What Makes a Better Nanobody Against a Bacillaceae Histidine Kinase

The target, a Bacillaceae histidine kinase or one domain of it: MANIDQIREWKQTVYPVLASKVEEFHLIGYDTATIEEVWECLIAKLERKKEVYKLHQLVAAIFNLSVNEYMNWLTISAYTGPNSLESNILLGSEEEK

The starting nanobody, numbered sequentially along its chain: EVQLVESGGGLVQAGGSLRLSCAASGFSIINSVPYWYRQAPGKEREWVAAINDEINTRYADSVKGRFTISRDNSKNTVYLQMNSLKPEDTAVYYCNVAVIVSDERLDDYWGQGTQVTVSS

Folding the sequences together gives this model.
């Protein structure tokens, strides 16, 4: 069983499966997907579940990651940058008043 | 000895069919994720299909509806059924298997490939 910090160390261990997932996304039309973004999307998903994992569960999670989940993650991540949704929500509320 | 051996390639007319096999020895494919890749001359290797041990399948858009990946765990073998073949499917096809060998280790095995040639 592994917590999230230990799972981050498994990136190289599961790299072949990660690479295959990225190739899948490229060949269904999302050719800008990167290993780093897919990995961070997966890590964020697992972190929110607050579970411990075995290696085979991590492999299954990578295989089962959908392009919809990845695209939703990209959208949320874009909103957490300098002009993030969190920033805009705070500023927009104040400015609208 | 760990080995993946692809077979079933050959020359076929456009519109035809082939079935590729990938026989594994020296390990069991039960705790694994099998893949098919292909590489045309002068191009990068391209992902084609994947199947997990729960029999969920994924395909590249260029082959979806024409190719079917499957597995037979009792024969320790992965298959690719290729229908409605097109000249652009011409490539060396490689079997790749990611195998969980322990709680902390995943091994990545590749076959040597089998040639598929589709003539117009």
């Amino acid at each position: 069983m592994a917590n999230i910090d230990q799972i981050r160390e498994w990136k190289q261990t599961v790299y072949p499966v990660l690479a295959s997932k990225v190739e899948e996304f490229h060949l269904i039309g999302y050719d800008t997907a990167t290993i780093e973004e897919v990995w961070e999307c997966l890590i964020a998903k697992l972190e929110r579940k607050k579970e411990v994992y075995k290696l085979h569960q991590l492999v299954a999670a990578i295989f089962n990651l959908s392009v919809n989940e990845y695209m939703n993650w990209l959208t949320i991540s874009a909103y957490t940058g300098p002009n993030s949704l969190e920033s805009n929500i705070l500023l927009g509320s104040e400015e609208e008043k | 000895e760990v080995q993946l051996v692809e077979s079933g390639g050959g020359l076929v007319q456009a519109g035809g069919s082939l079935r590729l096999s990938c026989a594994a020895s020296g390990f069991s494919i039960i705790n694994s994720v099998p893949y098919w890749y292909r590489q045309a001359p002068g191009k990068e290797r391209e992902w084609v299909a994947a199947i997990n041990d729960e029999i969920n399948t994924r395909y590249a858009d260029s082959v979806k509806g024409r190719f079917t990946i499957s597995r037979d765990n009792s024969k320790n073998t992965v298959y690719l059924q290729m229908n409605s073949l097109k000249p652009e499917d011409t490539a060396v096809y490689y079997c790749n298997v990611a195998v969980i060998v322990s709680d902390e280790r995943l091994d990545d095995y590749w076959g040597q490939g089998t040639q598929v040639t589709v003539s117009s």

All structures and outcomes here are computer predictions, with nothing measured in a lab.

1. Q: Would Leu106→Ala and Asp108→Tyr, both in CDR3, hurt the binder's grip? A: Yes, predicted binding is far weaker. Both original residues rest against target Pro16, and the variant has no reliable pose. Shrinking one while enlarging the other may spoil that fit. The start remains the running best.

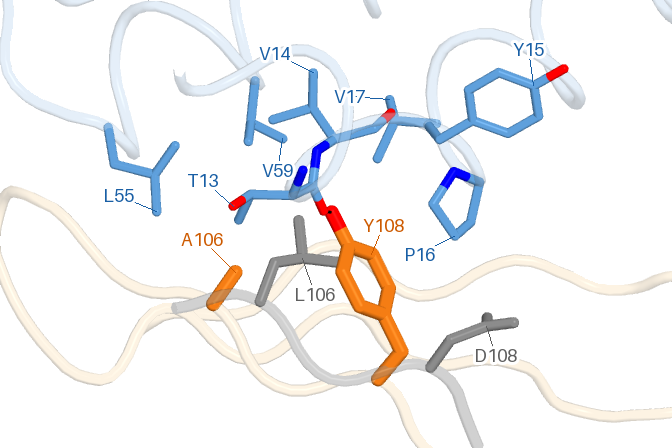
Leu106→Ala and Asp108→Tyr near target Thr13, Pro16 and Val17, with old side chains gray, new ones orange and target residues blue. Each close-up shows one of several predicted models, with close polar atoms joined by dashes; the discussion ignores those that don't recur across predictions.

2. Q: Suppose we introduce Ile55→Gly in CDR2 and Asp103→Glu in CDR3. What happens to binding? A: It is predicted to increase, and this becomes the running best. Binder position 55 has no lasting contact either way, and the longer Glu103 only grazes target Trp10 and Leu55, as Asp did. The contacts do not explain the gain.

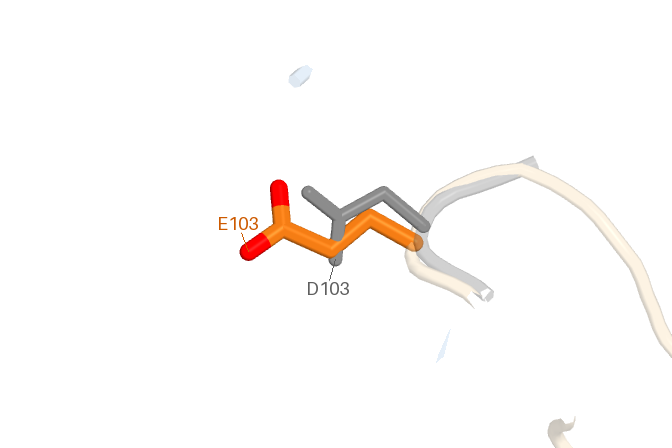
Asp103→Glu, with no target residue close enough to draw.

3. Q: With Ala50→Leu in CDR2, plus Arg105→Asn and Asp108→Leu in CDR3, is the complex more or less stable? A: Far less stable in the model, with no dependable pose, so the running best stands. Ala50 sits against target Phe63, where leucine may lack room. However, the variant also alters the Pro16 contact at 108 and Arg105's faint touch on target Thr13 and Leu55.

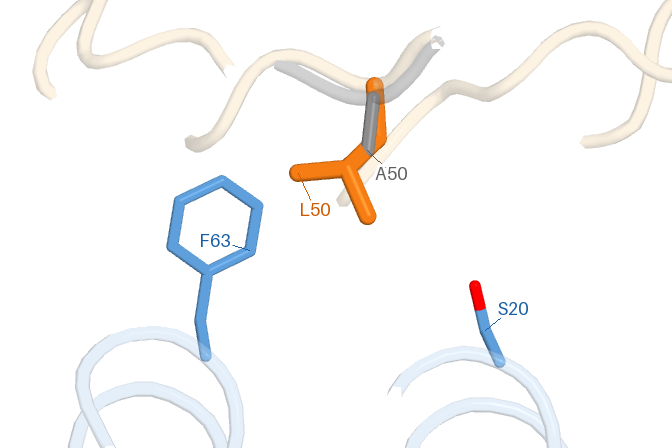
Ala50→Leu, laid onto the earlier pose, with target Ser20 and Phe63.

4. Q: What happens when the binder carries Asn52→Ile and Arg58→Leu in CDR2, and Glu103→Ala? A: Predicted binding deteriorates sharply, and the variant is dropped. No convincing pose emerges. Asn52 and Arg58 both lie against target Phe63, while Glu103 is peripheral. Arg58 also forms a salt bridge with target Glu24, which leucine cannot make, a plausible part of the loss.

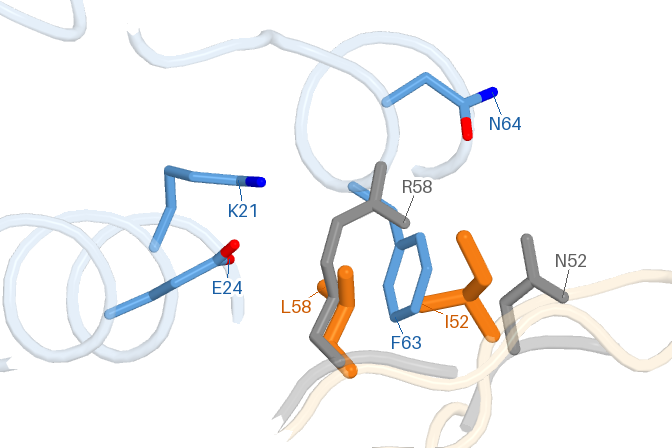
Arg58→Leu and Asn52→Ile, laid onto the earlier pose, with target Lys21, Glu24, Phe63 and Asn64.

5. Q: Would Tyr35→His in CDR1 and Asp108→Trp loosen the binder's hold? A: Yes, greatly, by prediction, and neither is kept. Tyr35 covers target Ser20 and Asp108 meets Pro16, but the variant cannot be placed reliably. Three large hydrophobic or aromatic residues have now fared badly at 108, though always alongside other replacements.

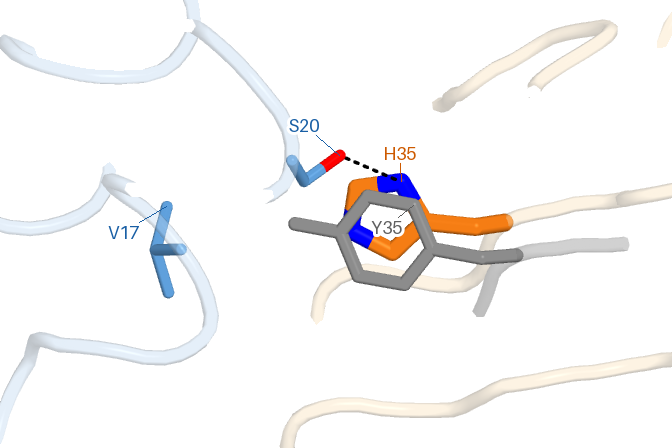
Tyr35→His with target Val17 and Ser20.

6. Q: Say we introduce Ala50→Thr, with Ser102→Thr and Leu106→Phe in CDR3. How does binding respond? A: Computed binding falls steeply, leaving the running best unchanged. Each replacement adds bulk: at 50 against target Phe63, at 102 near Leu55, and at 106 against Pro16. Crowding is possible, but no trustworthy pose exists to show it.

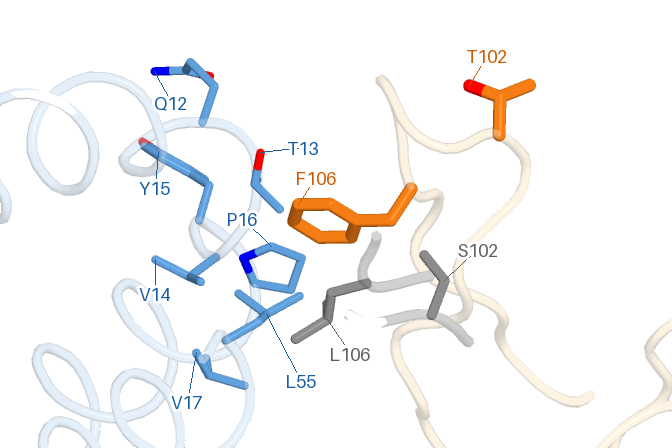
Leu106→Phe and Ser102→Thr, laid onto the earlier pose, with target Thr13, Pro16, Val17 and Leu55.

7. Q: If Pro34→Ala in CDR1 and Asp108→Asn go in, is the complex more or less stable? A: More stable, the model predicts, giving a new running best. Asn108 keeps the contact with target Pro16, at similar size but without the charge. Position 34 stays off the interface. Binder Trp47, Ala60 and Asp61 actually lose their packing on target Glu23, Leu27 and Ile28 respectively, so added contact does not explain this result.

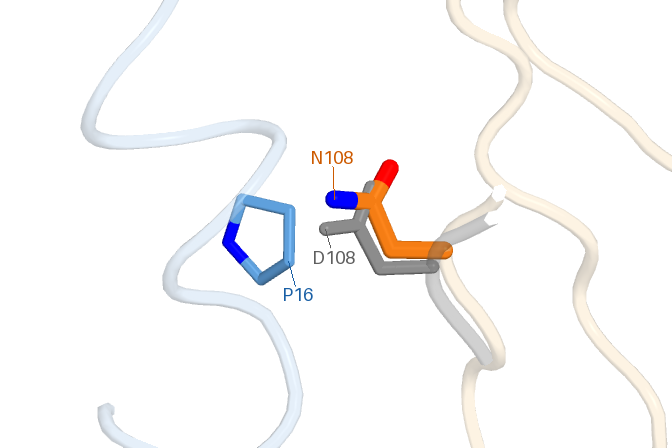
Asp108→Asn with target Pro16.

8. Q: What becomes of binding with Thr57→Trp in CDR2, and Ala98→Phe and Leu106→Ser in CDR3? A: It is expected to improve, and all three enter the running best. Ala98 scarcely reaches target Val17, whereas Phe98 packs against Thr13, Val14, Pro16, Val17 and Val59, apparently filling a largely hydrophobic patch. Ser106 trades packing on Pro16 for a hydrogen bond to Thr13's backbone, and Trp57, unlike Thr, brushes Phe63. Binder Asn56 now meets Phe63 too. Binder Glu103 gains hydrogen bonds from its backbone to target Trp10 and from its side chain to the Leu55 backbone. The ring is an appealing explanation, but its effect is not isolated.

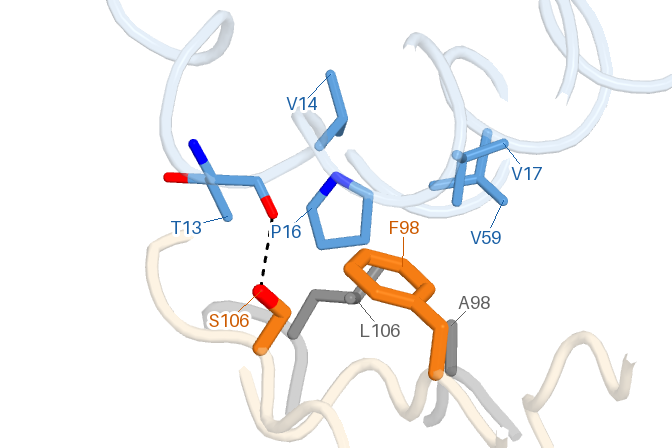
Ala98→Phe and Leu106→Ser with target Thr13, Val14, Pro16, Val17 and Val59.

9. Q: Would Ala50→His, Arg58→Ile and, in CDR3, Ile100→Leu hurt the grip? A: Yes, modelled binding is much weaker, and the running best stays. The pose becomes uncertain. The variant adds bulk beside target Phe63, removes the charge that pairs with Glu24, and reshapes the side chain lying on Leu55, His56 and Val59. Any of these could contribute.

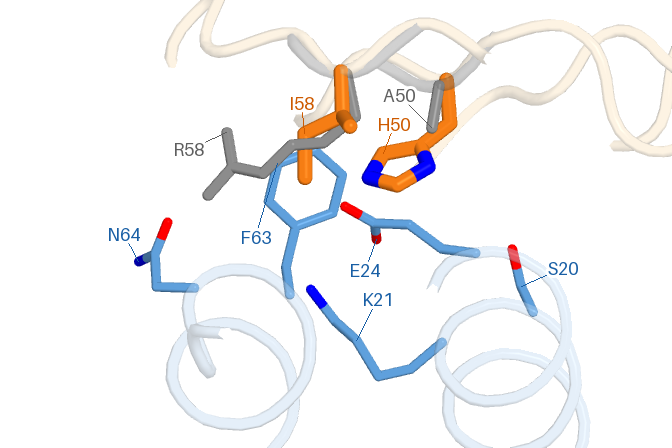
Arg58→Ile and Ala50→His, laid onto the earlier pose, with target Ser20, Lys21, Glu24 and Phe63.

10. Q: Suppose we introduce Arg58→Gly and Ile100→Met. What happens to binding? A: It decreases in the prediction, so neither is retained. Met100 preserves packing on target Leu55, His56 and Val59, but Gly58 gives up both Glu24 and Phe63. Binder Glu103 exchanges its earlier hydrogen bonds for a salt bridge to target Lys54 and a backbone-to-backbone bond with Leu55, and binder Glu104 settles against Trp10. Losing the arginine seems the likelier cost, even though its charge sits near positive target Lys21.

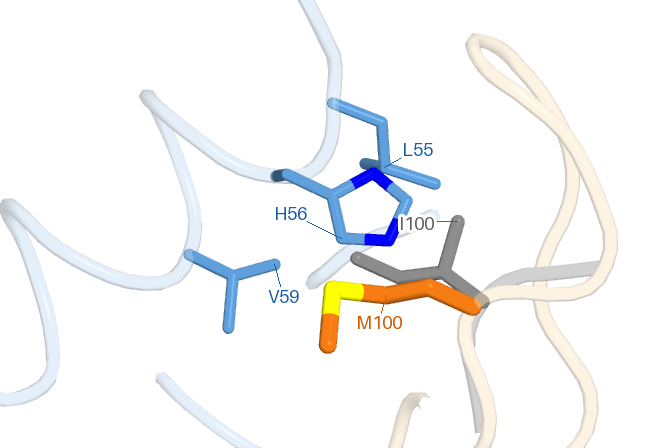
Ile100→Met with target Leu55, His56 and Val59.

11. Q: With Glu104→Gln and Ser106→Asn in CDR3, is the complex more or less stable? A: It is computed to be far less stable, and the variant is set aside. Gln104 loses Glu's faint contacts with target Trp10, Thr13 and Leu55. Asn106 touches Thr13 without serine's hydrogen bond. Binder Phe98 also leaves target Val14 and Val59, and Glu103 loses its bond to Leu55, suggesting that modest replacements can unsettle the whole loop.

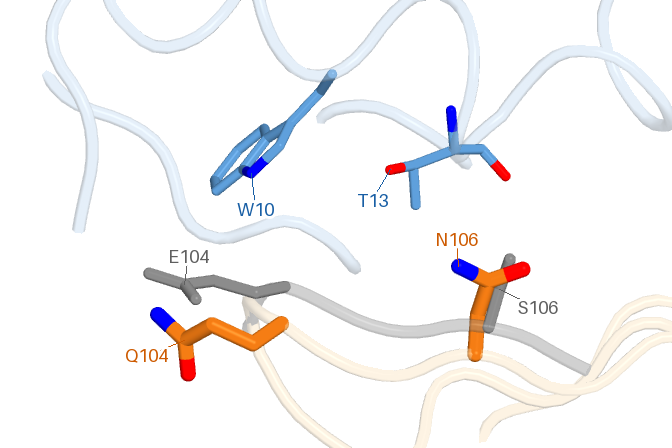
Ser106→Asn and Glu104→Gln with target Trp10 and Thr13.

12. Q: How does binding fare when the binder carries Ala50→Asn and Glu104→Arg? A: Far worse, by prediction, with no credible pose and no change to the running best. The charge reverses at 104, on the fringe near target Trp10, while 50 grows against Phe63. Every larger residue tried at 50 accompanies a steep loss, which suggests tight space without proving it.

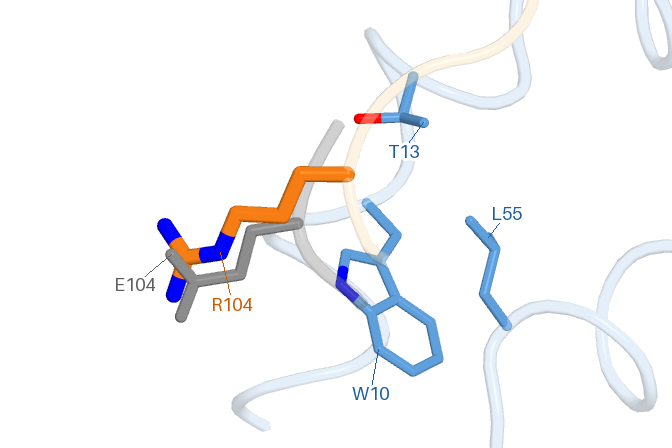
Glu104→Arg with target Trp10, Thr13 and Leu55.

13. Q: Would Phe98→Tyr and Glu103→Lys weaken the binder's hold? A: Yes, heavily, in the model, and both are discarded. With no secure pose, we can only reason from the old contacts. Tyrosine brings a hydroxyl toward a patch lined by target valines, and lysine cannot accept a hydrogen bond from the Leu55 backbone as glutamate can.

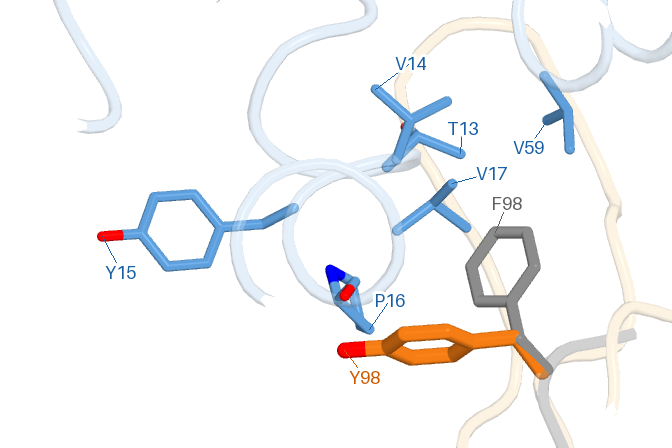
Phe98→Tyr, laid onto the earlier pose, with target Thr13, Val14, Pro16, Val17 and Val59.

14. Q: Say we introduce Asn56→Tyr in CDR2 and Glu104→Leu. What does binding do? A: Predicted binding drops a long way, so the running best holds. Asn56 packs against target Phe63, but the larger Tyr56 merely skims Phe63 and Asn64. Leu104 keeps the same faint contacts as Glu, while binder Glu103 again loses its bond to target Leu55.

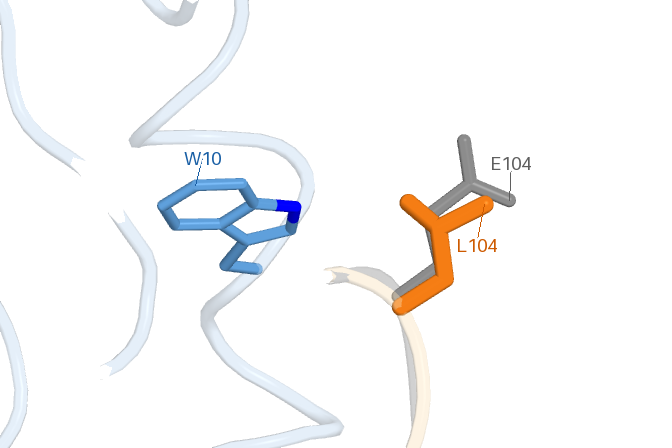
Glu104→Leu with target Trp10.

15. Q: If Asn56→Ile and Ser106→Leu go in, is the complex more or less stable? A: Much less stable, as modelled, and neither is carried forward. No firm pose is found. Isoleucine replaces a polar neighbor of target Phe63, and leucine removes the hydroxyl bonded to Thr13. Leu106 is tolerated in earlier designs with Ala98, so it may compete for space with Phe98.

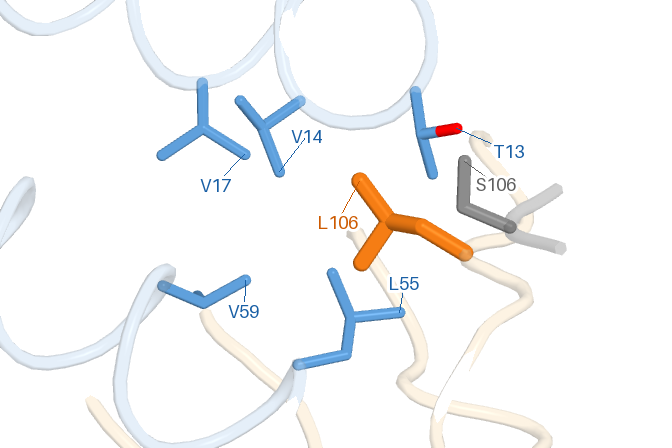
Ser106→Leu with target Thr13, Val14, Val17, Leu55 and Val59.

16. Q: What happens with Ile51→Leu and Asn52→Met in CDR2, plus Ser102→Glu? A: Binding is predicted to improve, making this the running best. Asn52 packs only on target Phe63, while the longer, flexible Met52 also reaches Val59 and Ala60, plausibly burying more hydrophobic surface. Position 51 still just grazes Phe63, and 102 loses its faint touch on Leu55. Binder Asn56 gains a hydrogen bond to target Asn64. Binder Glu103 loses its Trp10 bond but gains bonds to target His56's backbone and side chain.

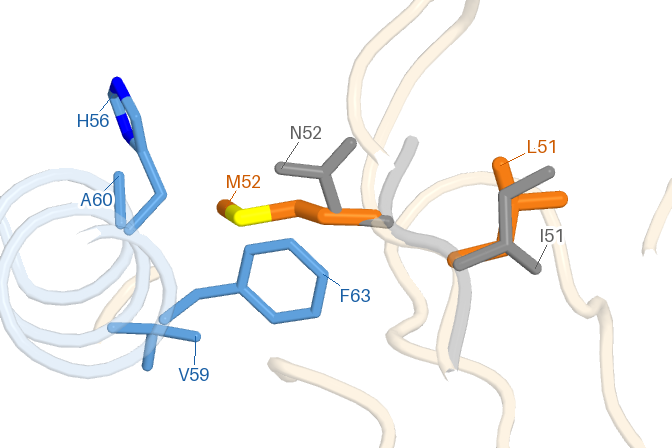
Asn52→Met and Ile51→Leu with target His56, Val59, Ala60 and Phe63.

17. Q: Would Ile30→Asp in CDR1 and Glu102→Arg hurt the grip? A: Yes, it is predicted to be far weaker, and the running best stands. Neither position holds a steady target contact, before or after. Yet binder Met52 loses target Val59, and Glu103 loses its bonds to the backbones of Leu55 and His56. The effect looks indirect, perhaps through loop shape.

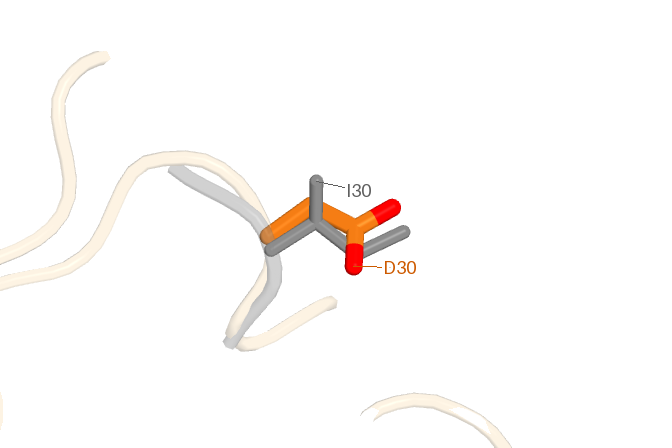
Ile30→Asp, with no target residue close enough to draw.

The best design overall is variant 16, which also carries the replacements from variants 2, 7 and 8. It is predicted to bind far better than the start, with a confidently modelled interface.

Its sequence: EVQLVESGGGLVQAGGSLRLSCAASGFSIINSVAYWYRQAPGKEREWVAALMDEGNWRYADSVKGRFTISRDNSKNTVYLQMNSLKPEDTAVYYCNVFVIVEEERSDNYWGQGTQVTVSS

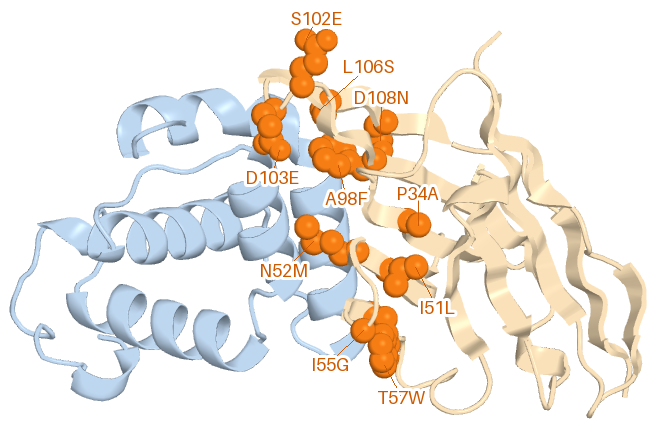
The final complex, target pale blue and binder pale orange, with side chains that differ from the start as orange spheres.

What does this target want from a binder? The predictions favor hydrophobic side chains across its helices: Phe98 on the patch around target Val14, Pro16, Val17 and Val59, Ile100 on Leu55, His56 and Val59, and Met52 on Val59, Ala60 and Phe63. Binder Val33 and a small Ala50 also rest on Phe63, while Tyr35, Tyr37 and Trp47 surround target Ser20.

Around these, they favor well-placed polar groups. Binder Arg58 and Arg45 pair with target Glu24 and Glu23. Binder Glu103 bonds to target Leu55 and His56, Ser106 to Thr13, and Asn56 to Asn64, with a compact Asn108 beside Pro16.

They argue against enlarging binder position 50, putting bulk at 108, or giving up Arg58, Glu103, Glu104 or, beside Phe98, Ser106. Even residues off the interface deserve care. Since every variant combines replacements, these preferences remain inferences about individual positions.